The starting design was a 64-residue minibinder that laid its second and third helices across a largely helical face of a histidine kinase from Ignicoccus, possibly a single domain of that protein. All structures and binding outcomes here came from computation, and none from measurement.

Target sequence: MHDILILVKMLEVSSIMKENLVSCEPNCKIEKAIKLMAKNDVGSVVVERGRLVGIFTERDLVKALSKGVSLEAPIREVMSRDPIVALKDESLESIVHKMLERGVRHIPIVDSEGRPIGVISLKDVVRKLYIDCGNI

Starting binder: SFLVRLFRSMSDEEREAAFEEFKRIMKEFLEEEEKGEDDGEFNEKDRKFLIVLMMLLAFLQALQ

Modelled complex:
């Protein structure tokens, strides 16, 4: 295993997070959020109004459907409020710990002013680690 | 941490076996995600996998 230290350093949040932010505002219909998730091949949609307000995930969708919530309803009614967030410079260990502690598969990444700039998902972390570990 | 010290105490053969097992587990996770059979619920499988990831990260740190 040559240069494994280089591999570990390449596991920074910024190298893994999706910078193509998929978002909508709190009055966005659930139906639109679903279409955004499908169009962009993502498991979550950030809910924002200049700042992070919440996140709507595949889990939130399943819960909403199980309760018979109309897809015409605004996303604020079913989104996860006050999601745990991370900064761009956080370690991968911190991110995985946050996912485990809070029972979440998606963590919004925010800037110093609380504006969402990306999302890191469990799937993205595993894909990156698998690829990088395969090269060593 | 305890896990880092544990991994550092392993033989080279034991560490290689552990590394191959970590790769196998990640591959299985990705294959399940590609099937799209995930019900979206954070469940016991997700929790166990995150614990495995914590162990992998400690393992990688121990190689430093």
């Amino acid at each position: 295993m040559h240069d494994i230290l280089i591999l570990v350093k390449m596991l920074e949040v910024s190298s893994i997070m999706k910078e193509n932010l998929v978002s909508c505002e709190p009055n966005c219909k659930i139906e639109k959020a679903i279409k955004l998730m499908a169009k962009n091949d993502v498991g979550s949609v950030v809910v924002e109004r200049g700042r992070l307000v919440g996140i709507f995930t595949e889990r939130d969708l399943v819960k909403a459907l199980s309760k018979g919530v109309s897809l015409e309803a605004p996303i604020r009614e079913v989104m996860s409020r006050d999601p745990i967030v991370a900064l761009k410079d956080e370690s991968l260990e911190s991110i995985v710990h946050k996912m485990l502690e809070r029972g979440v598969r998606h963590i919004p990444i925010v800037d110093s002013e609380g504006r969402p700039i990306g999302v890191i998902s469990l799937k993205d972390v595993v894909r990156k680690l698998y690829i990088d570990c395969g090269n060593i | 941490s305890f896990l880092v010290r544990l991994f550092r105490s392993m033989s080279d053969e034991e560490r290689e076996a552990a590394f191959e097992e970590f790769k196998r587990i990640m591959k299985e996770f990705l294959e399940e995600e590609e099937k799209g059979e995930d019900d979206g619920e954070f469940n016991e499988k997700d929790r166990k996998f995150l614990i495995v990831l914590m162990m992998l990260l400690a393992f990688l740190q121990a190689l430093q």

The binder's helix 2 ran along the target from Leu122 to Ile136, while helix 3 covered the target's Leu92, Val96, Met99 and Leu100. Between them, Phe42 in a binder loop rested on the target's Gly103 and Val104. Beside this mostly hydrophobic interface, binder Glu33 and Asp46 formed salt bridges with target Arg105.

## Candidate 1

Phe42Tyr added a hydroxyl to the binder ring lying on target Gly103 and Val104. The edit was predicted to be binding-neutral. The tyrosine made no lasting contact, suggesting that this loop contact was dispensable in the starting design.

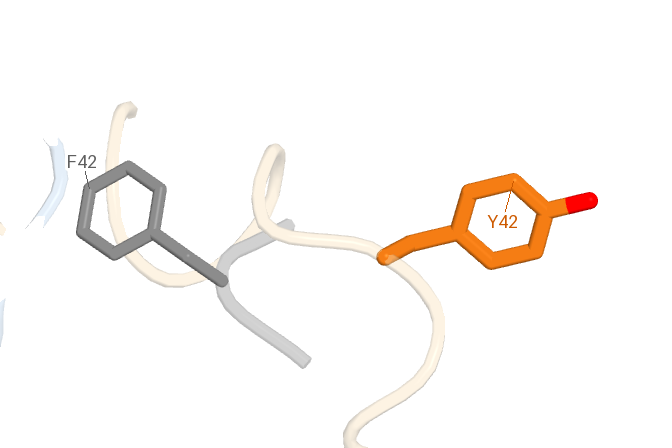
Phe42Tyr, with the old binder overlaid on the new pose, the old side chain gray and the new orange; target residues, blue in close-ups, are too distant to be drawn. The close-ups each come from a single predicted structure, whose polar contacts are dashed; only those that persist from model to model count as bonds in the text.

## Candidate 2

Leu30Phe, Glu33Pro, Ile51Val and Leu57Ile came together. On the target, Leu30 had touched Val126, Arg127 and Tyr130; Glu33, Arg105; Ile51, Leu100 faintly; and Leu57, Leu92, Glu93 and Val96. With these installed, the design was predicted to be an inferior binder. Phe30 kept the old partners, but Pro33 lost the salt bridge and Ile57 lost target Val96. Proline, which disrupts helices, was a plausible culprit.

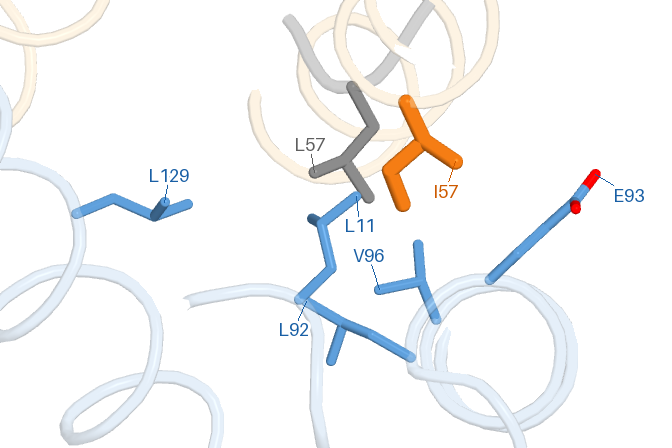
Leu57Ile with target Leu11, Leu92, Glu93 and Val96.

## Candidate 3

Glu34Asp shortened a binder residue with no stable partner, and Phe42Tyr again altered the ring on target Gly103 and Val104. The changes seemed to do nothing for predicted binding. Tyr42 held its place this time, and Asp34 paired with target Lys123. An exposed salt bridge may barely repay the cost of displacing water.

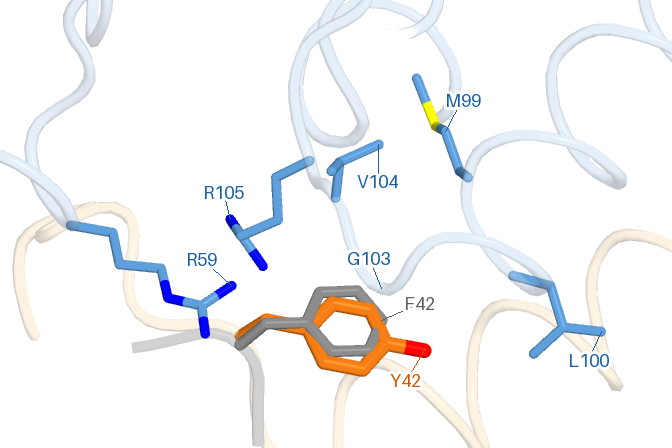
Phe42Tyr with target Leu100, Gly103, Val104 and Arg105.

## Candidate 4

Glu16Lys reversed a charge with no steady target contact, and Phe29Trp enlarged a ring lying on target Leu122 and Val126. Relative to the current lead, still the starting design, predicted binding persisted unchanged. Lys16 stayed unengaged, while Trp29 also reached target Lys123. The site apparently had room for a larger aromatic.

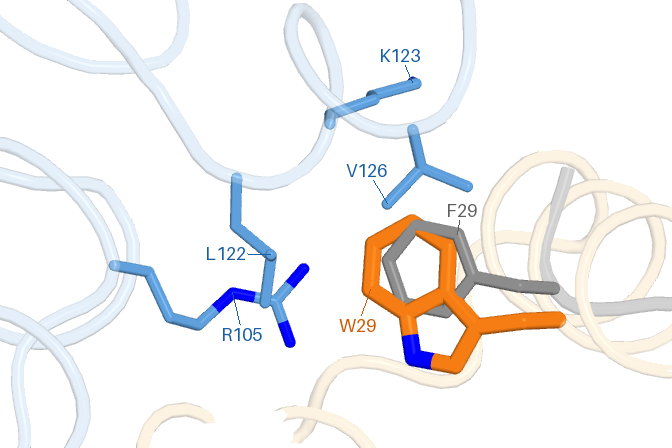
Phe29Trp with target Leu122, Lys123 and Val126.

## Candidate 5

Phe42Leu removed the ring from target Gly103 and Val104, and Leu63Tyr replaced a binder residue with no regular partner. In predicted binding, this was a step backward from the current lead. Leu42 added target Leu100 and Arg105, and Tyr63 found target Ile4, although binder Leu57 left target Val96. These mostly added contacts did not explain the loss.

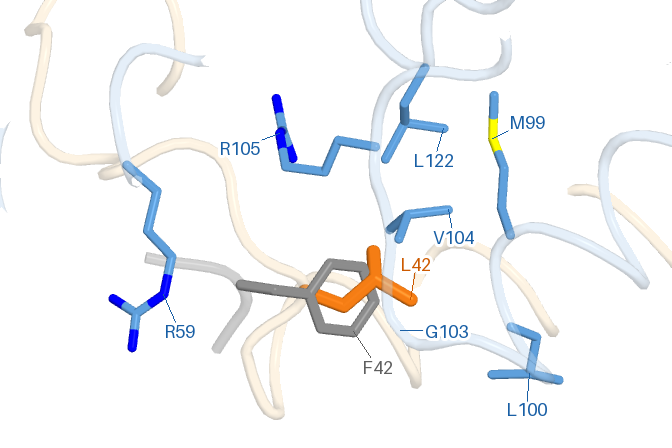
Phe42Leu with target Leu100, Gly103, Val104 and Arg105.

## Candidate 6

This candidate combined Phe42Tyr, Asp46Val, Met54Leu and Leu57Ile. On the target, Phe42 had touched Gly103 and Val104; Asp46, Arg105; Met54, Val96 and His97; and Leu57, Leu92, Glu93 and Val96. The set was a predicted gain for binding, and all four edits were carried forward.

Tyr42 now hydrogen-bonded to the backbone of target Leu100. Val46 gave up the salt bridge, Leu54 kept the old partners, and Ile57 exchanged target Val96 for Leu11. Binder Glu41 gained a backbone hydrogen bond to target Arg105, while binder Glu33 switched to target Lys123. Removing a charge beside the hydrophobic patch may have let the loop settle, but no edit could be credited alone.

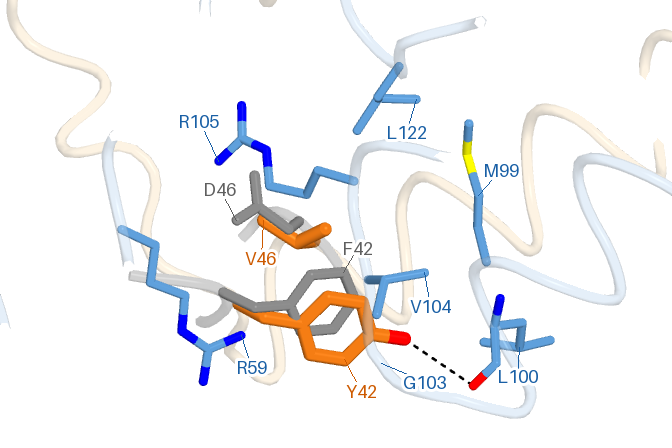
Phe42Tyr and Asp46Val with target Leu100, Gly103, Val104, Arg105 and Leu122.

## Candidate 7

The edits were Phe19Tyr, Met26Trp, Glu33Asp and Leu56Tyr. On the target, Phe19 had touched Cys133 and Ile136; Met26, Val126, Leu129, Tyr130 and Cys133; Glu33, Lys123; and Leu56, Leu129 faintly. With these installed, the model gave an inferior binder. Tyr19 added target His2 and Leu7, Asp33 added target Arg127, and Tyr56 pressed on target Leu129, but Trp26 lost target Cys133. The bulkier rings may have fitted less well despite their reach.

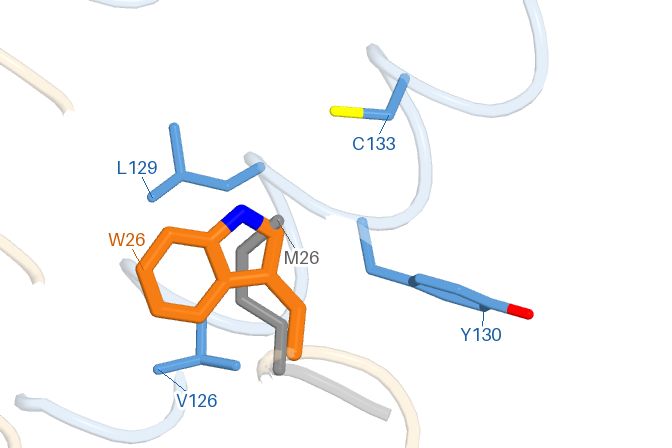
Met26Trp with target Val126, Leu129, Tyr130 and Cys133.

## Candidate 8

Gln64Val changed the binder's last residue, which had grazed target Leu7, Val8 and Leu11. It seemed to make no difference to predicted binding. Val64 settled on target Leu7, perhaps burying too little surface to matter.

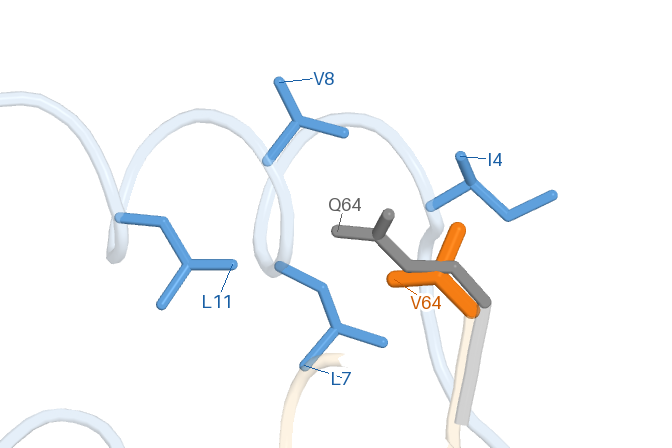
Gln64Val with target Ile4, Leu7, Val8 and Leu11.

## Candidate 9

Leu50Tyr, Ile51Val, Leu54Tyr and Gln64Trp came next. On the target, Leu50 had covered Val96, Met99 and Leu100; Ile51, Leu100; and Leu54, Val96 and His97, while Gln64 had brushed Leu7, Val8 and Leu11. Against the current lead, predicted binding deteriorated sharply. The binder could not be placed reliably, possibly because two tyrosines overfilled the central patch.

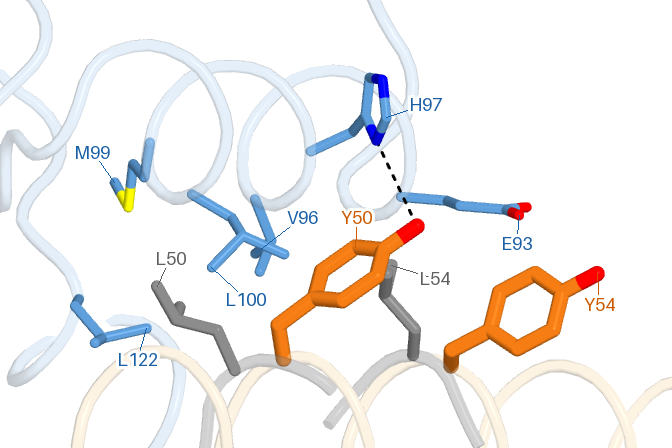
Leu50Tyr and Leu54Tyr with target Val96, His97, Met99 and Leu100.

## Candidate 10

The edits were Lys27Tyr, Phe29Thr, Ile57Phe and Leu60Gly. On the target, Lys27 had touched Tyr130; Phe29, Leu122 and Val126; and Ile57, Leu11, Leu92 and Glu93, while Leu60 had lain loosely near Met10, Leu129 and Cys133. In predicted binding, this was a long step backward. The pose shifted: Thr29 only skimmed target Val126, Phe57 traded target Leu11 for Val8, and binder Phe19 left target Cys133 and Ile136. Lost hydrophobic bulk and a helix-weakening glycine probably contributed.

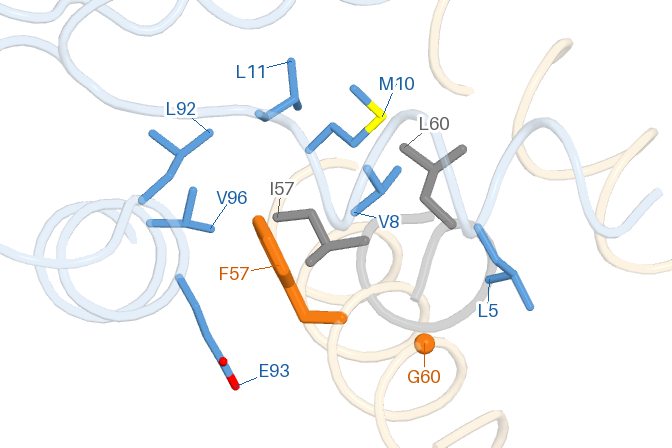
Ile57Phe and Leu60Gly with target Leu5, Val8, Leu92 and Glu93.

## Candidate 11

Phe29Ile, Glu41Ser, Arg47Ser and Leu60Trp were combined. On the target, Phe29 had touched Leu122 and Val126; Glu41, Arg105; Arg47, Leu100; and Leu60, lightly, Met10 and its neighbors. The set was a large predicted loss for binding. The pose moved, with Trp60 on target Leu5 and Lys9. Ile29 kept only target Val126, and both serines largely disengaged. Tryptophan may not have fitted the leucine's space.

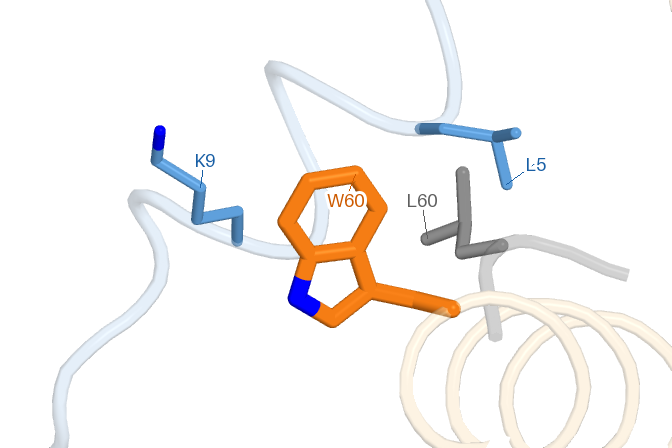
Leu60Trp with target Leu5 and Lys9, the old binder overlaid on the new pose.

## Candidate 12

Asp39Ala neutralized a binder loop residue with no steady partner, and Gln64Met replaced the glutamine grazing target Leu7, Val8 and Leu11. With both installed, the design was expected to be a superior binder, and it became the current lead. Met64 lay against target Leu7 and Val8, Ala39 approached target Glu58, Arg59 and Val62, and binder Glu33 returned to target Arg105. Methionine's reach, longer than valine's, may have helped, as may removing an acid near target Glu58.

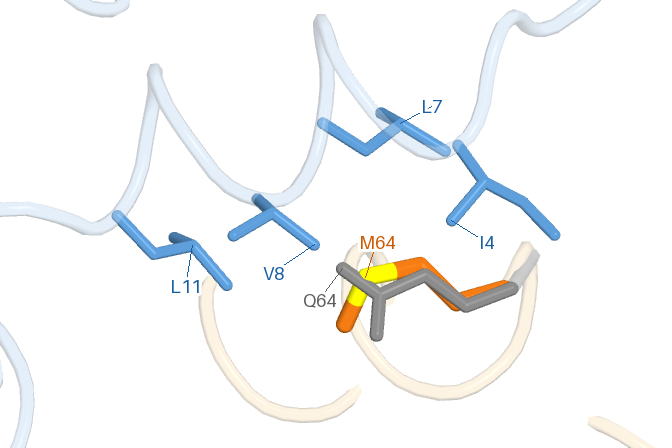
Gln64Met with target Ile4, Leu7, Val8 and Leu11.

## Candidate 13

Leu30Ala shortened a side chain on target Val126, Arg127 and Tyr130, and Ile57Phe enlarged one on target Leu11, Leu92, Glu93 and Val96. The changes seemed to hurt predicted binding badly. Phe57 kept those partners, but Ala30 retained only target Tyr130, and binder Met26 and Leu53 both left target Val126. Uncovering that valine was a likely cost, though the ring may also have crowded its site.

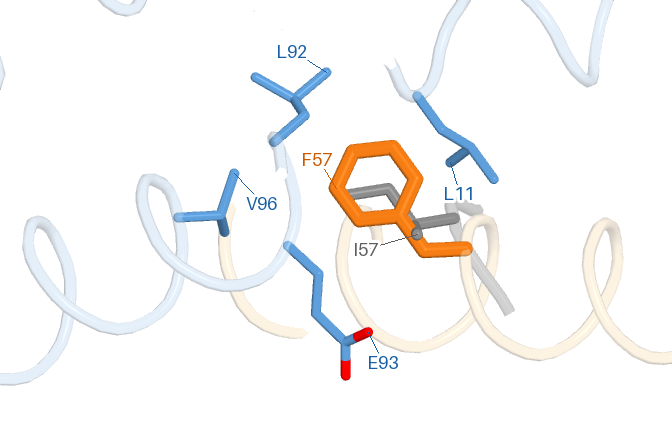
Ile57Phe with target Leu11, Leu92, Glu93 and Val96.

## Candidate 14

The edits were Tyr42Leu, Leu50Phe, Gln61Trp and Met64Phe. On the target, Tyr42 had engaged Leu100, Gly103 and Val104; Leu50, Val96, Met99, Leu100 and Leu122; Gln61, Leu11 and Glu93 faintly; and Met64, Leu7 and Val8. Relative to the current lead, computed binding fell steeply. No dependable pose emerged. A ring at binder position 50 was again suspect, as was losing the tyrosine's hydrogen bond.

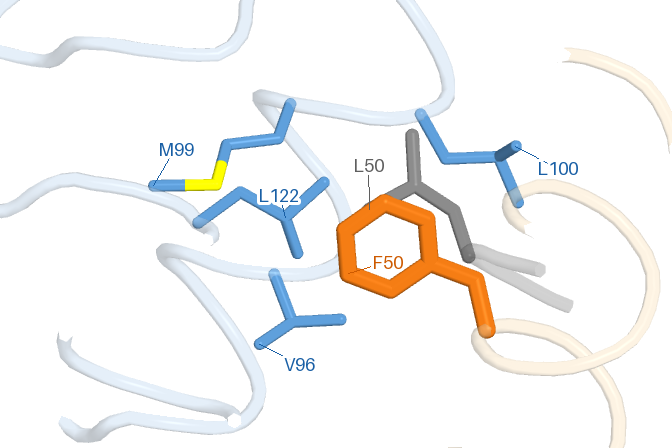
Leu50Phe with target Val96, Met99, Leu100 and Leu122.

## Candidate 15

Glu33Trp, Phe49Tyr, Leu60Met and Leu63Ile came together. On the target, Glu33 had paired with Arg105; Phe49 had touched Leu122 and Val126; Leu60, Met10 and Cys133; and Leu63, His2. In predicted binding, this was a major step backward. Trp33 leaned on target Lys123 without a salt bridge, and Tyr49 disengaged, although Met60 and Ile63 found hydrophobic partners. The lost charge pair and a hydroxyl at a nonpolar site may both have hurt.

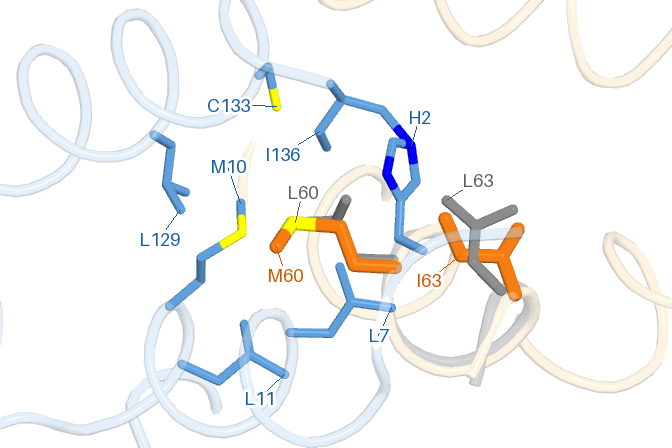
Leu60Met and Leu63Ile with target Leu7, Met10, Leu11 and Leu129.

## Candidate 16

Arg47Glu reversed the charge of a binder residue resting on target Leu100. It was binding-neutral in the prediction and was not kept. Glu47 held the same contact, suggesting that the side chain's carbon stem mattered more than its charge.

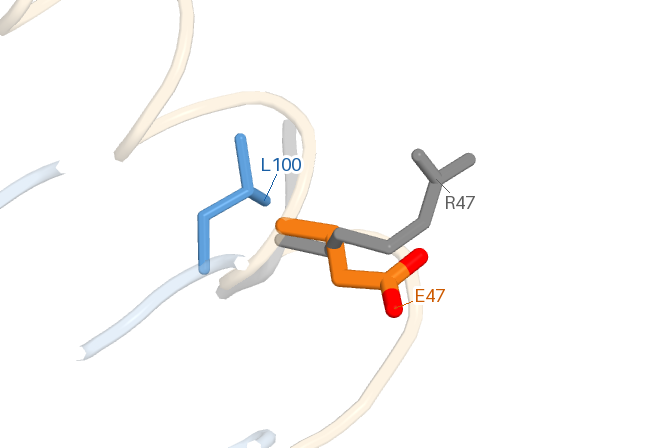
Arg47Glu with target Leu100.

## Candidate 17

Phe49Val shrank a binder side chain lying on target Leu122 and Val126. With it installed, the design was predicted to be a superior binder, and the edit was kept. Val49 only grazed those residues, while binder Leu56 closed onto target Leu129 and Cys133, and binder Met26 and Leu60 left that cysteine. The ring may have been slightly too large, so that removing it let helix 3 reseat.

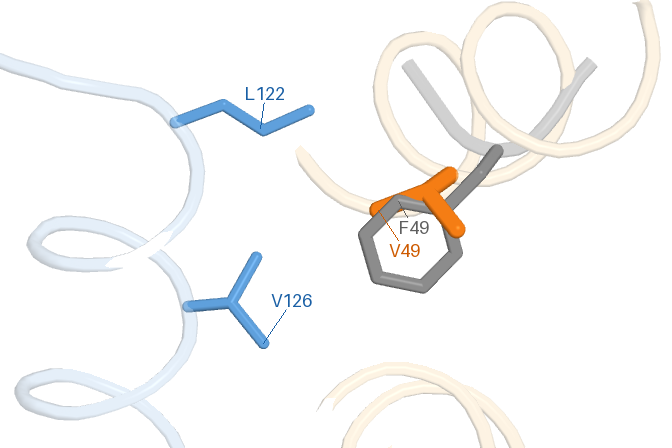
Phe49Val with target Leu122 and Val126.

## What the target wants

Candidate 17 was the best overall, carrying Asp39Ala, Tyr at position 42, Asp46Val, Phe49Val, Met54Leu, Leu57Ile and Gln64Met. It had a confidently modelled interface and was predicted to bind far better than the start.

Final binder: SFLVRLFRSMSDEEREAAFEEFKRIMKEFLEEEEKGEDAGEYNEKVRKVLIVLLMLIAFLQALM

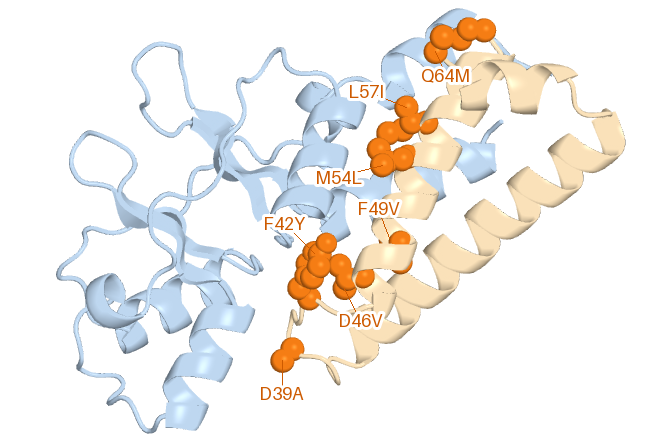
The final complex, with the target pale blue, the binder pale orange and side chains that differ from the start as orange spheres.

The predictions favored aliphatic side chains along the binder's helix 3: Leu50, Leu54 and Ile57 over the target's Leu92 to Leu100 stretch, Leu56 and Leu60 near target Leu129 and Met10, and a small valine at 49. On helix 2, they favored keeping Met26, Leu30 and an aromatic at 29 around target Val126, with Phe19 on target Cys133 and Ile136.

At the edges, the favored design used Tyr42 to hydrogen-bond with target Leu100's backbone, Glu33 to pair with target Arg105, uncharged residues at 39 and 46, and Met64 against target Leu7 and Val8. Either charge served at binder position 47.

The predictions argued against rings at binder positions 50, 54, 57 and 60, smaller residues at 29 and 30, and proline or glycine within the helices, although these warnings all came from combined edits. Overall, they rewarded fit more than added bulk or extra contacts.